# A helical minibinder against a lamin tail-like protein

The target, a lamin tail-like protein from Mesonia: MKNIVVFMIFSHVFFSCTDTDERPEISYEVSFKNNTNLPLQIKGFSIYDELEYEYEISSMSSGGDFTYDSENFDGYRQRADSIVFIFPNNKGYICADRVNANNLCFNGKSPLGNDSSFSDLGNNIYEFIITQEDYDNAYTLP

The starting binder, 76 residues long: HEALRALRYLKYMLAVAQQPMTKKQLRDNIAFLRKYLEENAAPDDGDDEDSARRRESKRLARETLAILERKLAEMQ

Predicted structure:
Amino acid sequence: MKNIVVFMIFSHVFFSCTDTDERPEISYEVSFKNNTNLPLQIKGFSIYDELEYEYEISSMSSGGDFTYDSENFDGYRQRADSIVFIFPNNKGYICADRVNANNLCFNGKSPLGNDSSFSDLGNNIYEFIITQEDYDNAYTLP
Amino acid sequence: HEALRALRYLKYMLAVAQQPMTKKQLRDNIAFLRKYLEENAAPDDGDDEDSARRRESKRLARETLAILERKLAEMQ
Repeated sequence: MKNIVVFMIFSHVFFSCTDTDERPEISYEVSFKNNTNLPLQIKGFSIYDELEYEYEISSMSSGGDFTYDSENFDGYRQRADSIVFIFPNNKGYICADRVNANNLCFNGKSPLGNDSSFSDLGNNIYEFIITQEDYDNAYTLP
Repeated sequence: HEALRALRYLKYMLAVAQQPMTKKQLRDNIAFLRKYLEENAAPDDGDDEDSARRRESKRLARETLAILERKLAEMQ
């Protein structure tokens, strides 16, 4: 007899937990710009070290275009857990989220997240620029 | 998943530590590894895979830290 009352109370609490305001999602586009005189290979990996994508960007060219819907700008974080940037002679950078480990990524910038180094191209389109200085400072990949 | 990512990154840090580094790079990496070990000081005594990964990560961090501290000392 009292089981109906308990079920109704639980149902009201359940509905209240799902009644939240939603913010609009924005369509963001991100790309890389290879501002070096060298070809650049990019590999994206899952949290299980599985290769999810791989592409090459010619000298002075853009590539790696990725579009996603989100409430907030998040850089390349929604595409990969880690990204390896590979120049000729096996030189490059390893960028990874969540270990607070920017020491292997580019100096003072990262494509993984809402990073101020992204260039705002307008219309929610952003570009992460890799420079000749970045190549000059790249380390030998393990 | 967090334990796996940390382990992967610390393997990379050990490998890169074998290469020549500037004093700034040495200081920055030493500071990172000291903070990592301080934040993860609690024992990881579990039998599960993530506990094993966290133990291995700390071992790699200590090994890398020793290498970097020696390199820095040799520069002074």

The site consists mostly of target loops. At one end, Ile47 and Tyr48 lie near the acidic Asp49 and Asp81. Ile94, Ala96, Ala101 and Leu104 offer a nonpolar patch, and Tyr139 to Pro142 form the target's C-terminal tail. The binder lays its first helix across these regions, while its second helix meets target Ala101 and Asn103.

All structures and outcomes here reflect a prediction model's view of the interface, not laboratory measurements. Each design is made from, and compared with, the best one so far, called the reference.

## The middle of the first helix

The first design is Y9A+Y12R, and its predicted interaction with the target suffers greatly. In the reference, binder Tyr9 rests against target Ala96, Ala101 and Leu104 and hydrogen-bonds to the Leu104 backbone, while binder Tyr12 covers target Ile94. The variant cannot be placed reliably on the target. Removing a ring and bringing a charge to a nonpolar patch could each be costly, but their effects cannot be separated here.

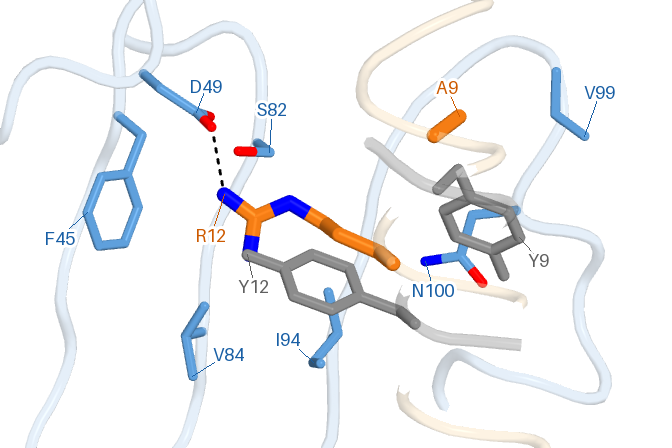
Y9A+Y12R near target Asp49, Ile94 and Val99, with old side chains in gray, new ones in orange and target residues in blue. In every panel, a dashed line is a polar contact in that particular model; only those that persist from model to model count as bonds in the text.

Following Y9E+Q19D, predicted binding is sharply reduced, and no dependable arrangement emerges. The edits replace binder Tyr9 and Gln19, a loop residue that hydrogen-bonds to the backbone of target Thr140. Burying a carboxylate beside target Leu104 would be expensive, and an aspartate side chain normally cannot donate a hydrogen bond, so either edit may be responsible.

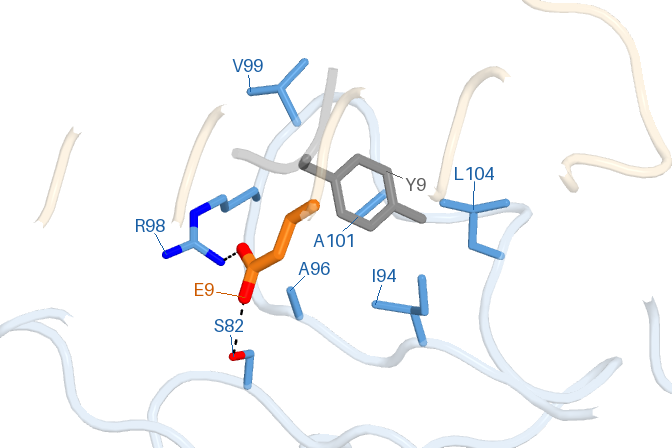
Y9E among target Ile94, Ala96, Ala101 and Leu104.

In the R5S+Y9M variant, modelled recognition of the target is poorer. Binder Arg5 lies against target Ile47 and Arg98 and forms a salt bridge with Asp81, whereas serine offers just a hydrogen bond to Asp81. Binder Met9 reaches target Ile94, Ala96, Val99 and Leu104 but lacks tyrosine's hydrogen bond. The loss cannot be assigned to either edit alone.

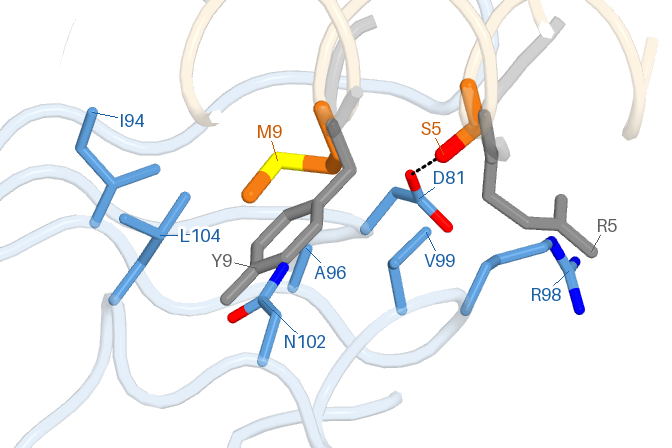
R5S+Y9M with target Asp81, Ile94, Arg98 and Leu104.

The interaction between the target and the Y9I variant is predicted to be essentially unaffected. Isoleucine keeps the contact with target Ala96 but gives up Ala101 and Leu104, including the backbone hydrogen bond, while binder Met13 picks up target Asn102. This suggests that a sizeable nonpolar side chain can serve without tyrosine's hydroxyl. The starting design remains the reference.

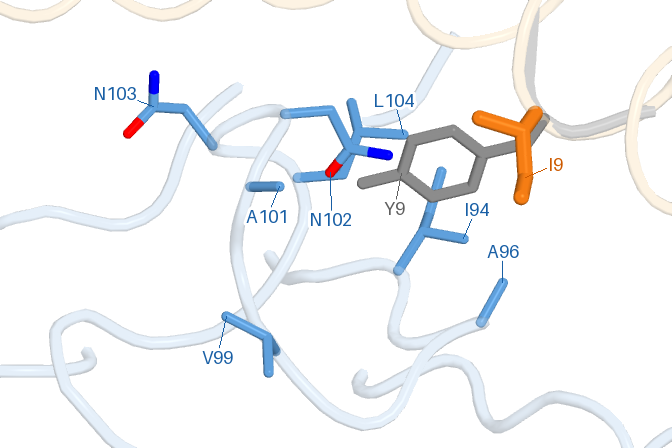
Y9I beside target Ala96, Ala101 and Leu104.

## The first helix, from its N-terminal turn inward

Following E2R, computed binding is about the same. Neither glutamate nor arginine at this position, at the start of the binder's first helix, holds a lasting contact with the target, which probably explains why reversing the charge matters so little.

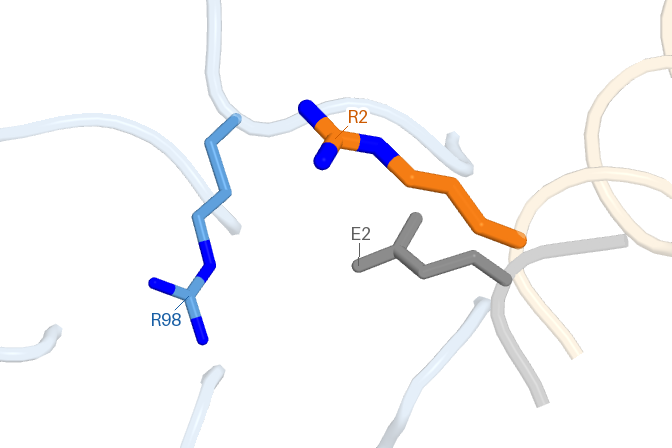
E2R shown with target Arg98.

In the R8G variant, predicted recognition is far poorer. Binder Arg8 leans on target Asp49 and forms salt bridges with Asp49 and Asp81; with glycine, the binder finds no convincing placement. The likely cost is the loss of a polar side chain facing a polar surface, perhaps compounded by glycine's tendency to loosen helices.

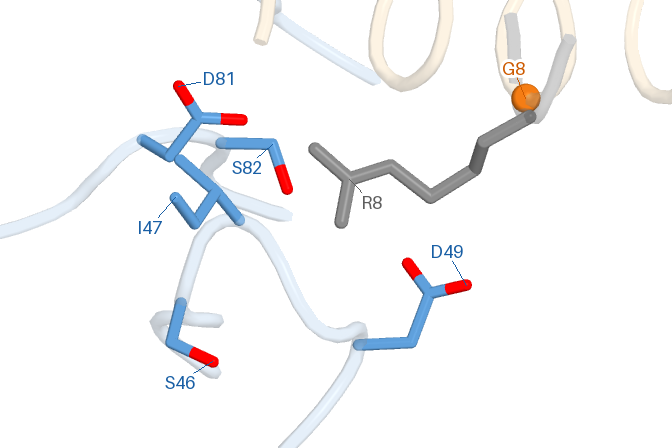
R8G overlaid on the reference pose, with target Ile47, Asp49 and Asp81.

The modelled interaction between the target and the R5D variant is largely unaffected. Aspartate gives up the salt bridge to target Asp81 and only grazes Arg98. Binder His1 also loses target Ile47, while binder Lys24 gains target Asn107. The original arginine sits close to the like-charged target Arg98, so relief of that repulsion may offset the losses.

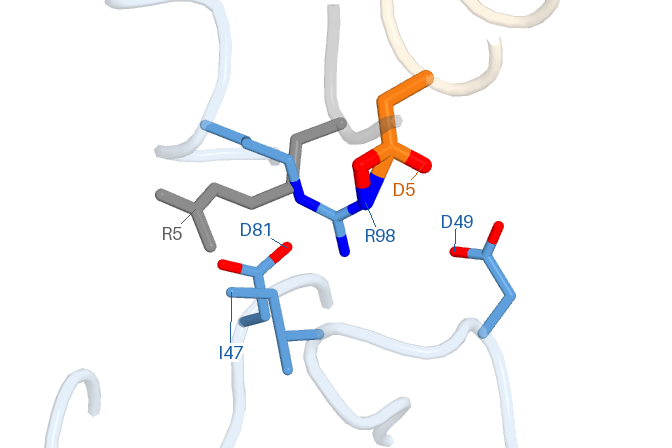
R5D with target Ile47, Asp81 and Arg98.

Following M13R, binding is predicted to fall steeply. Binder Met13, in the first helix, nestles against target Leu104, and the arginine variant has no well-defined bound position. Both side chains are long and flexible, so the trouble is plausibly a bulky charged group at a nonpolar contact.

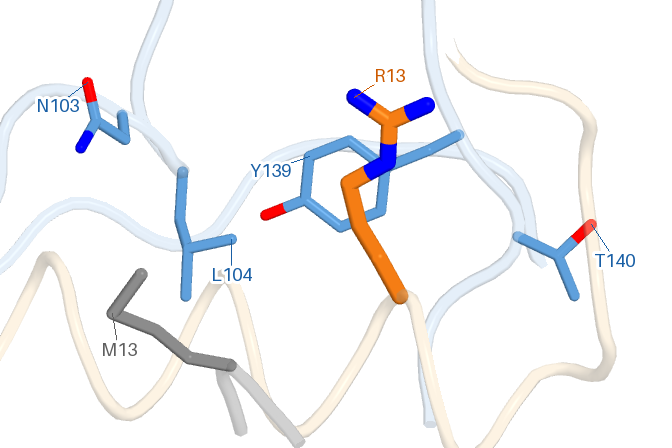
M13R overlaid on the reference pose, with target Asn103, Leu104 and Tyr139.

In the E2P variant, computed recognition is intact, with no clear gain. Binder position 2 still has no persistent contact; elsewhere, binder Met13 gains target Asn103 and binder His1 loses target Ile47. Proline is often tolerated in a helix's first turn, where its missing amide hydrogen is not needed. None of the edits so far is carried forward.

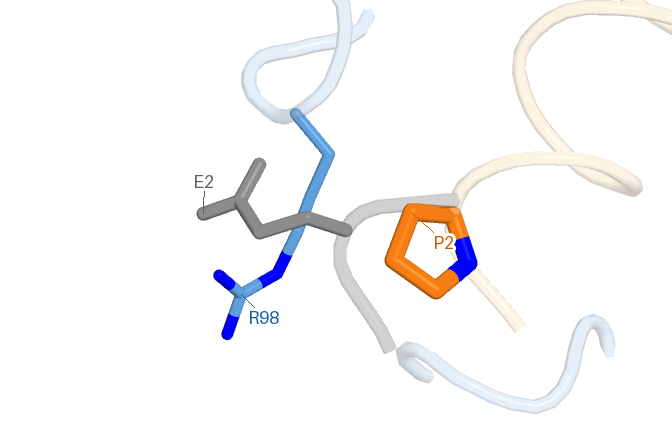
E2P shown with target Arg98.

## The nonpolar patch and the target's tail

The predicted interaction between the target and the Y12F+E39Q variant benefits. Binder Phe12 covers target Ile94 as tyrosine did. In the binder's second helix, Gln39 brushes target Asn100, whereas glutamate had no stable partner, and binder Gln19 gains target Pro142. Shedding a hydroxyl beside a nonpolar residue may help, as may removing a negative charge from a binder facing an acidic target, but neither edit is tested alone. Both pass into the new reference.

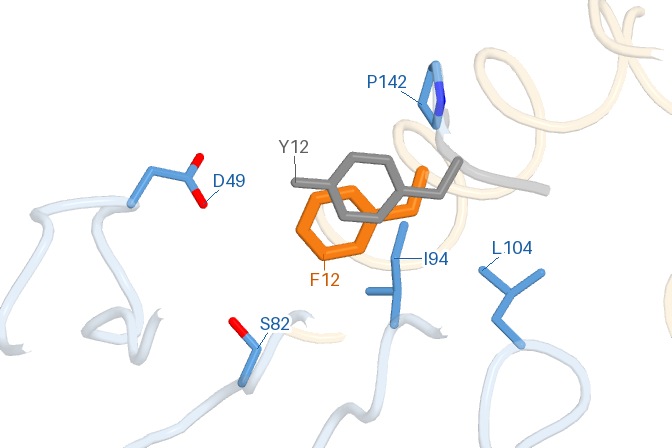
Y12F with target Ile94, Leu104 and Pro142.

Following V16I, modelled binding is greatly reduced. Like valine, isoleucine at this first-helix position touches target Leu104, Tyr139 and Pro142, and binder Asn29 even gains packing and a hydrogen bond with target Asn103. The contacts do not explain the result. The extra carbon may crowd a snug space, and the reference keeps valine.

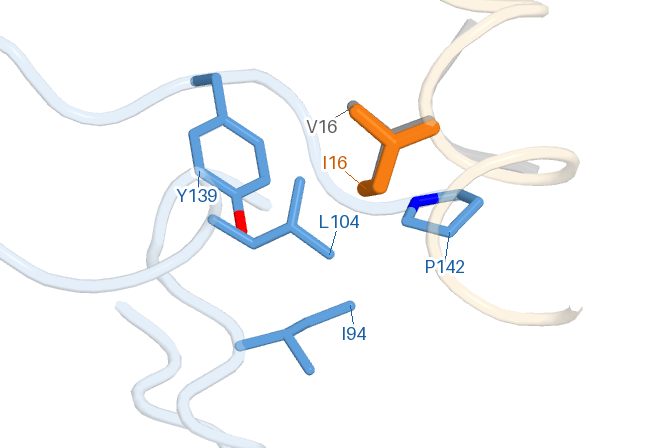
V16I among target Leu104, Tyr139 and Pro142.

## Where the acidic and nonpolar patches meet

In the R5L+R8M variant, predicted recognition is far poorer. In the current reference, binder Arg5 pairs with target Asp81. Binder Arg8 pairs with target Asp49 and Asp81 and hydrogen-bonds to Ser82 and the backbone of Ser46 and Ile47. The variant cannot be positioned with confidence, perhaps because neither nonpolar replacement can satisfy these polar groups. Each edit's share is unknown.

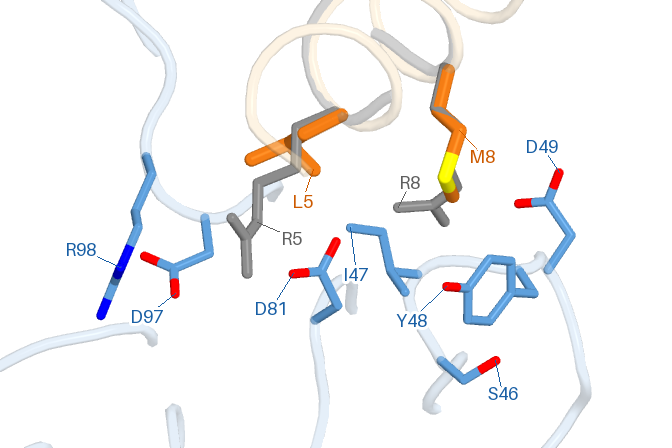
R5L+R8M overlaid on the reference pose, with target Ile47, Asp49, Asp81 and Asp97.

The computed interaction between the target and the Y9V+N29Y variant suffers badly. In the reference, binder Tyr9 meets target Ala96, Val99 and Leu104 and hydrogen-bonds to that loop's backbone, while binder Asn29, in the second helix, skims target Asn103 and Leu104. The variant yields no trustworthy complex. Valine may be too short for the patch, or the new tyrosine too large for its space.

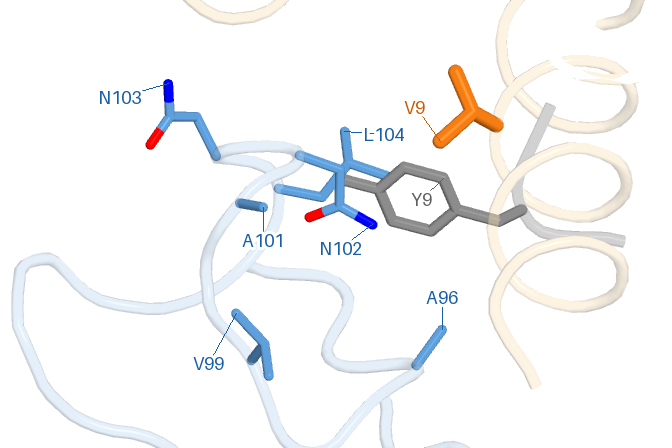
Y9V with target Ala96, Val99 and Leu104.

Following R8L, expected binding drops sharply, and the binder's placement becomes uncertain. Leucine cannot reproduce arginine's salt bridges to target Asp49 and Asp81 or its hydrogen bonds to the target backbone. Because leucine favors helices yet also fares badly, as glycine does, lost polar contact is a likelier common cause than helix instability.

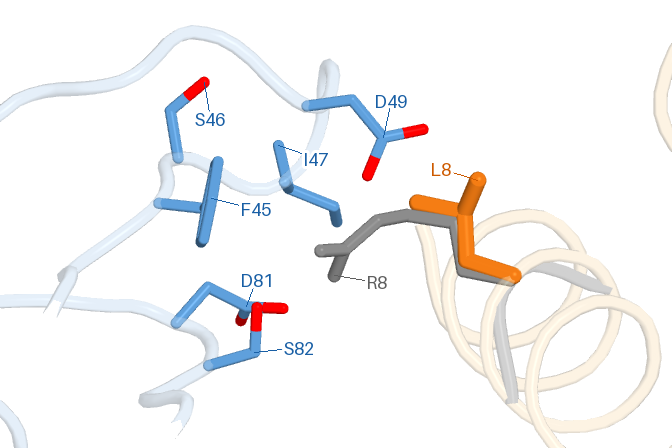
R8L overlaid on the reference pose, with target Ser46, Ile47, Asp49 and Asp81.

In the Y9F variant, recognition is predicted to be better. Phenylalanine gives up tyrosine's hydrogen bonds to the backbone of target Ala101, Asn103 and Leu104, and its ring settles against Ala101 and Leu104. A buried hydroxyl must shed its water, and its bonds here may not repay that cost, a reading consistent with the tolerance of isoleucine. Y9F joins the reference.

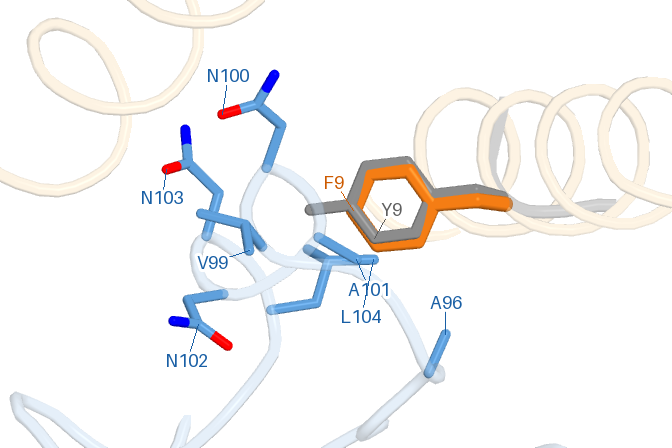
Y9F with target Ala101, Asn103 and Leu104.

The modelled interaction between the target and the R5A variant suffers severely. Binder Arg5 lies along target Ile47, Asp81 and Arg98, with a salt bridge to Asp81, and the alanine variant has no reliable bound arrangement. The salt bridge alone is an incomplete explanation, since aspartate is tolerated in the starting design. The position may need a polar side chain, or the intervening edits may have made arginine more important.

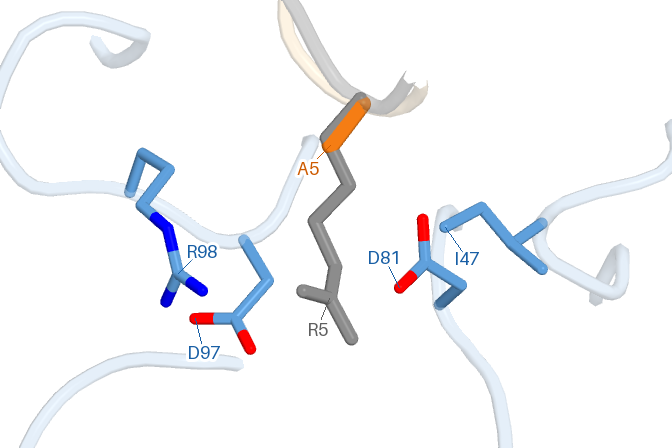
R5A overlaid on the reference pose, with target Ile47, Asp81, Asp97 and Arg98.

Following R8N, predicted binding is enhanced. Asparagine surrenders the salt bridges to target Asp49 and Asp81 but keeps a hydrogen bond to the Ile47 backbone. Farther along, binder Met21 gains target Tyr139 and binder Gln25 hydrogen-bonds to the backbone of target Asn137 and Ala138, while binder Val16 loses target Pro142. Set beside glycine and leucine, this suggests that position 8 needs hydrogen bonding more than charge, and that a shorter side chain may let the binder settle differently against the tail. The edit is kept.

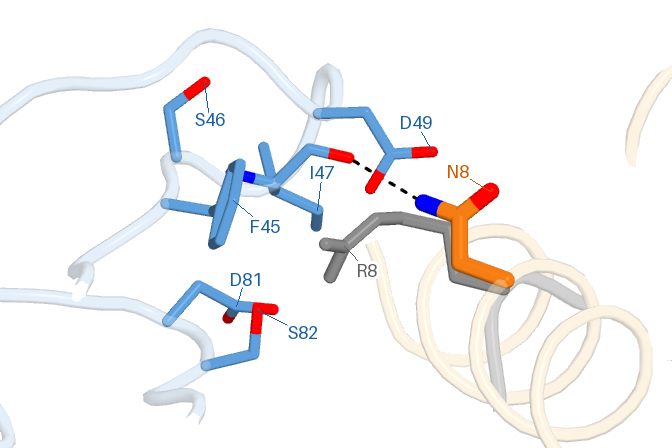
R8N with target Ile47, Asp49 and Asp81.

## The whole interface

The best design overall carries R8N+Y9F+Y12F+E39Q. It is predicted to bind far better than the starting design, and its interface is modelled with confidence.

Its sequence: HEALRALNFLKFMLAVAQQPMTKKQLRDNIAFLRKYLEQNAAPDDGDDEDSARRRESKRLARETLAILERKLAEMQ

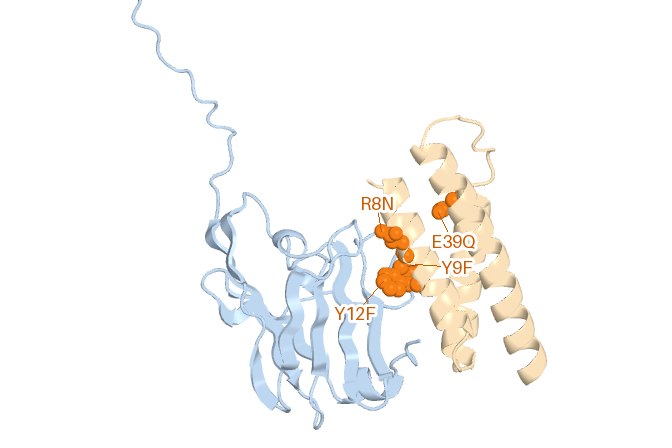
The final complex, with the target in pale blue, the binder in pale orange and the side chains changed by R8N+Y9F+Y12F+E39Q as orange spheres.

The predictions favor a nonpolar face on the binder's first helix: Phe9 against target Ala101 and Leu104, Phe12 on target Ile94, Met13 on target Leu104, and the compact Val16 against target Leu104 and Tyr139. Beside this face they favor polar side chains, with binder Asn8 bonding to the target's Ile47 backbone and binder Arg5 pairing with target Asp81 and Asp97. Around the edges, binder Gln19, Met21 and Gln25 hold the target's tail, and binder Asn29 and Phe32 meet target Asn103. Binder position 2 appears permissive.

In the binder, the predictions argue against glycine or leucine at position 8, alanine at 5, arginine at 13 and even the small step up to isoleucine at 16. Small or charged residues at 9 and arginine at 12 are also suspect, although that evidence comes only from paired edits.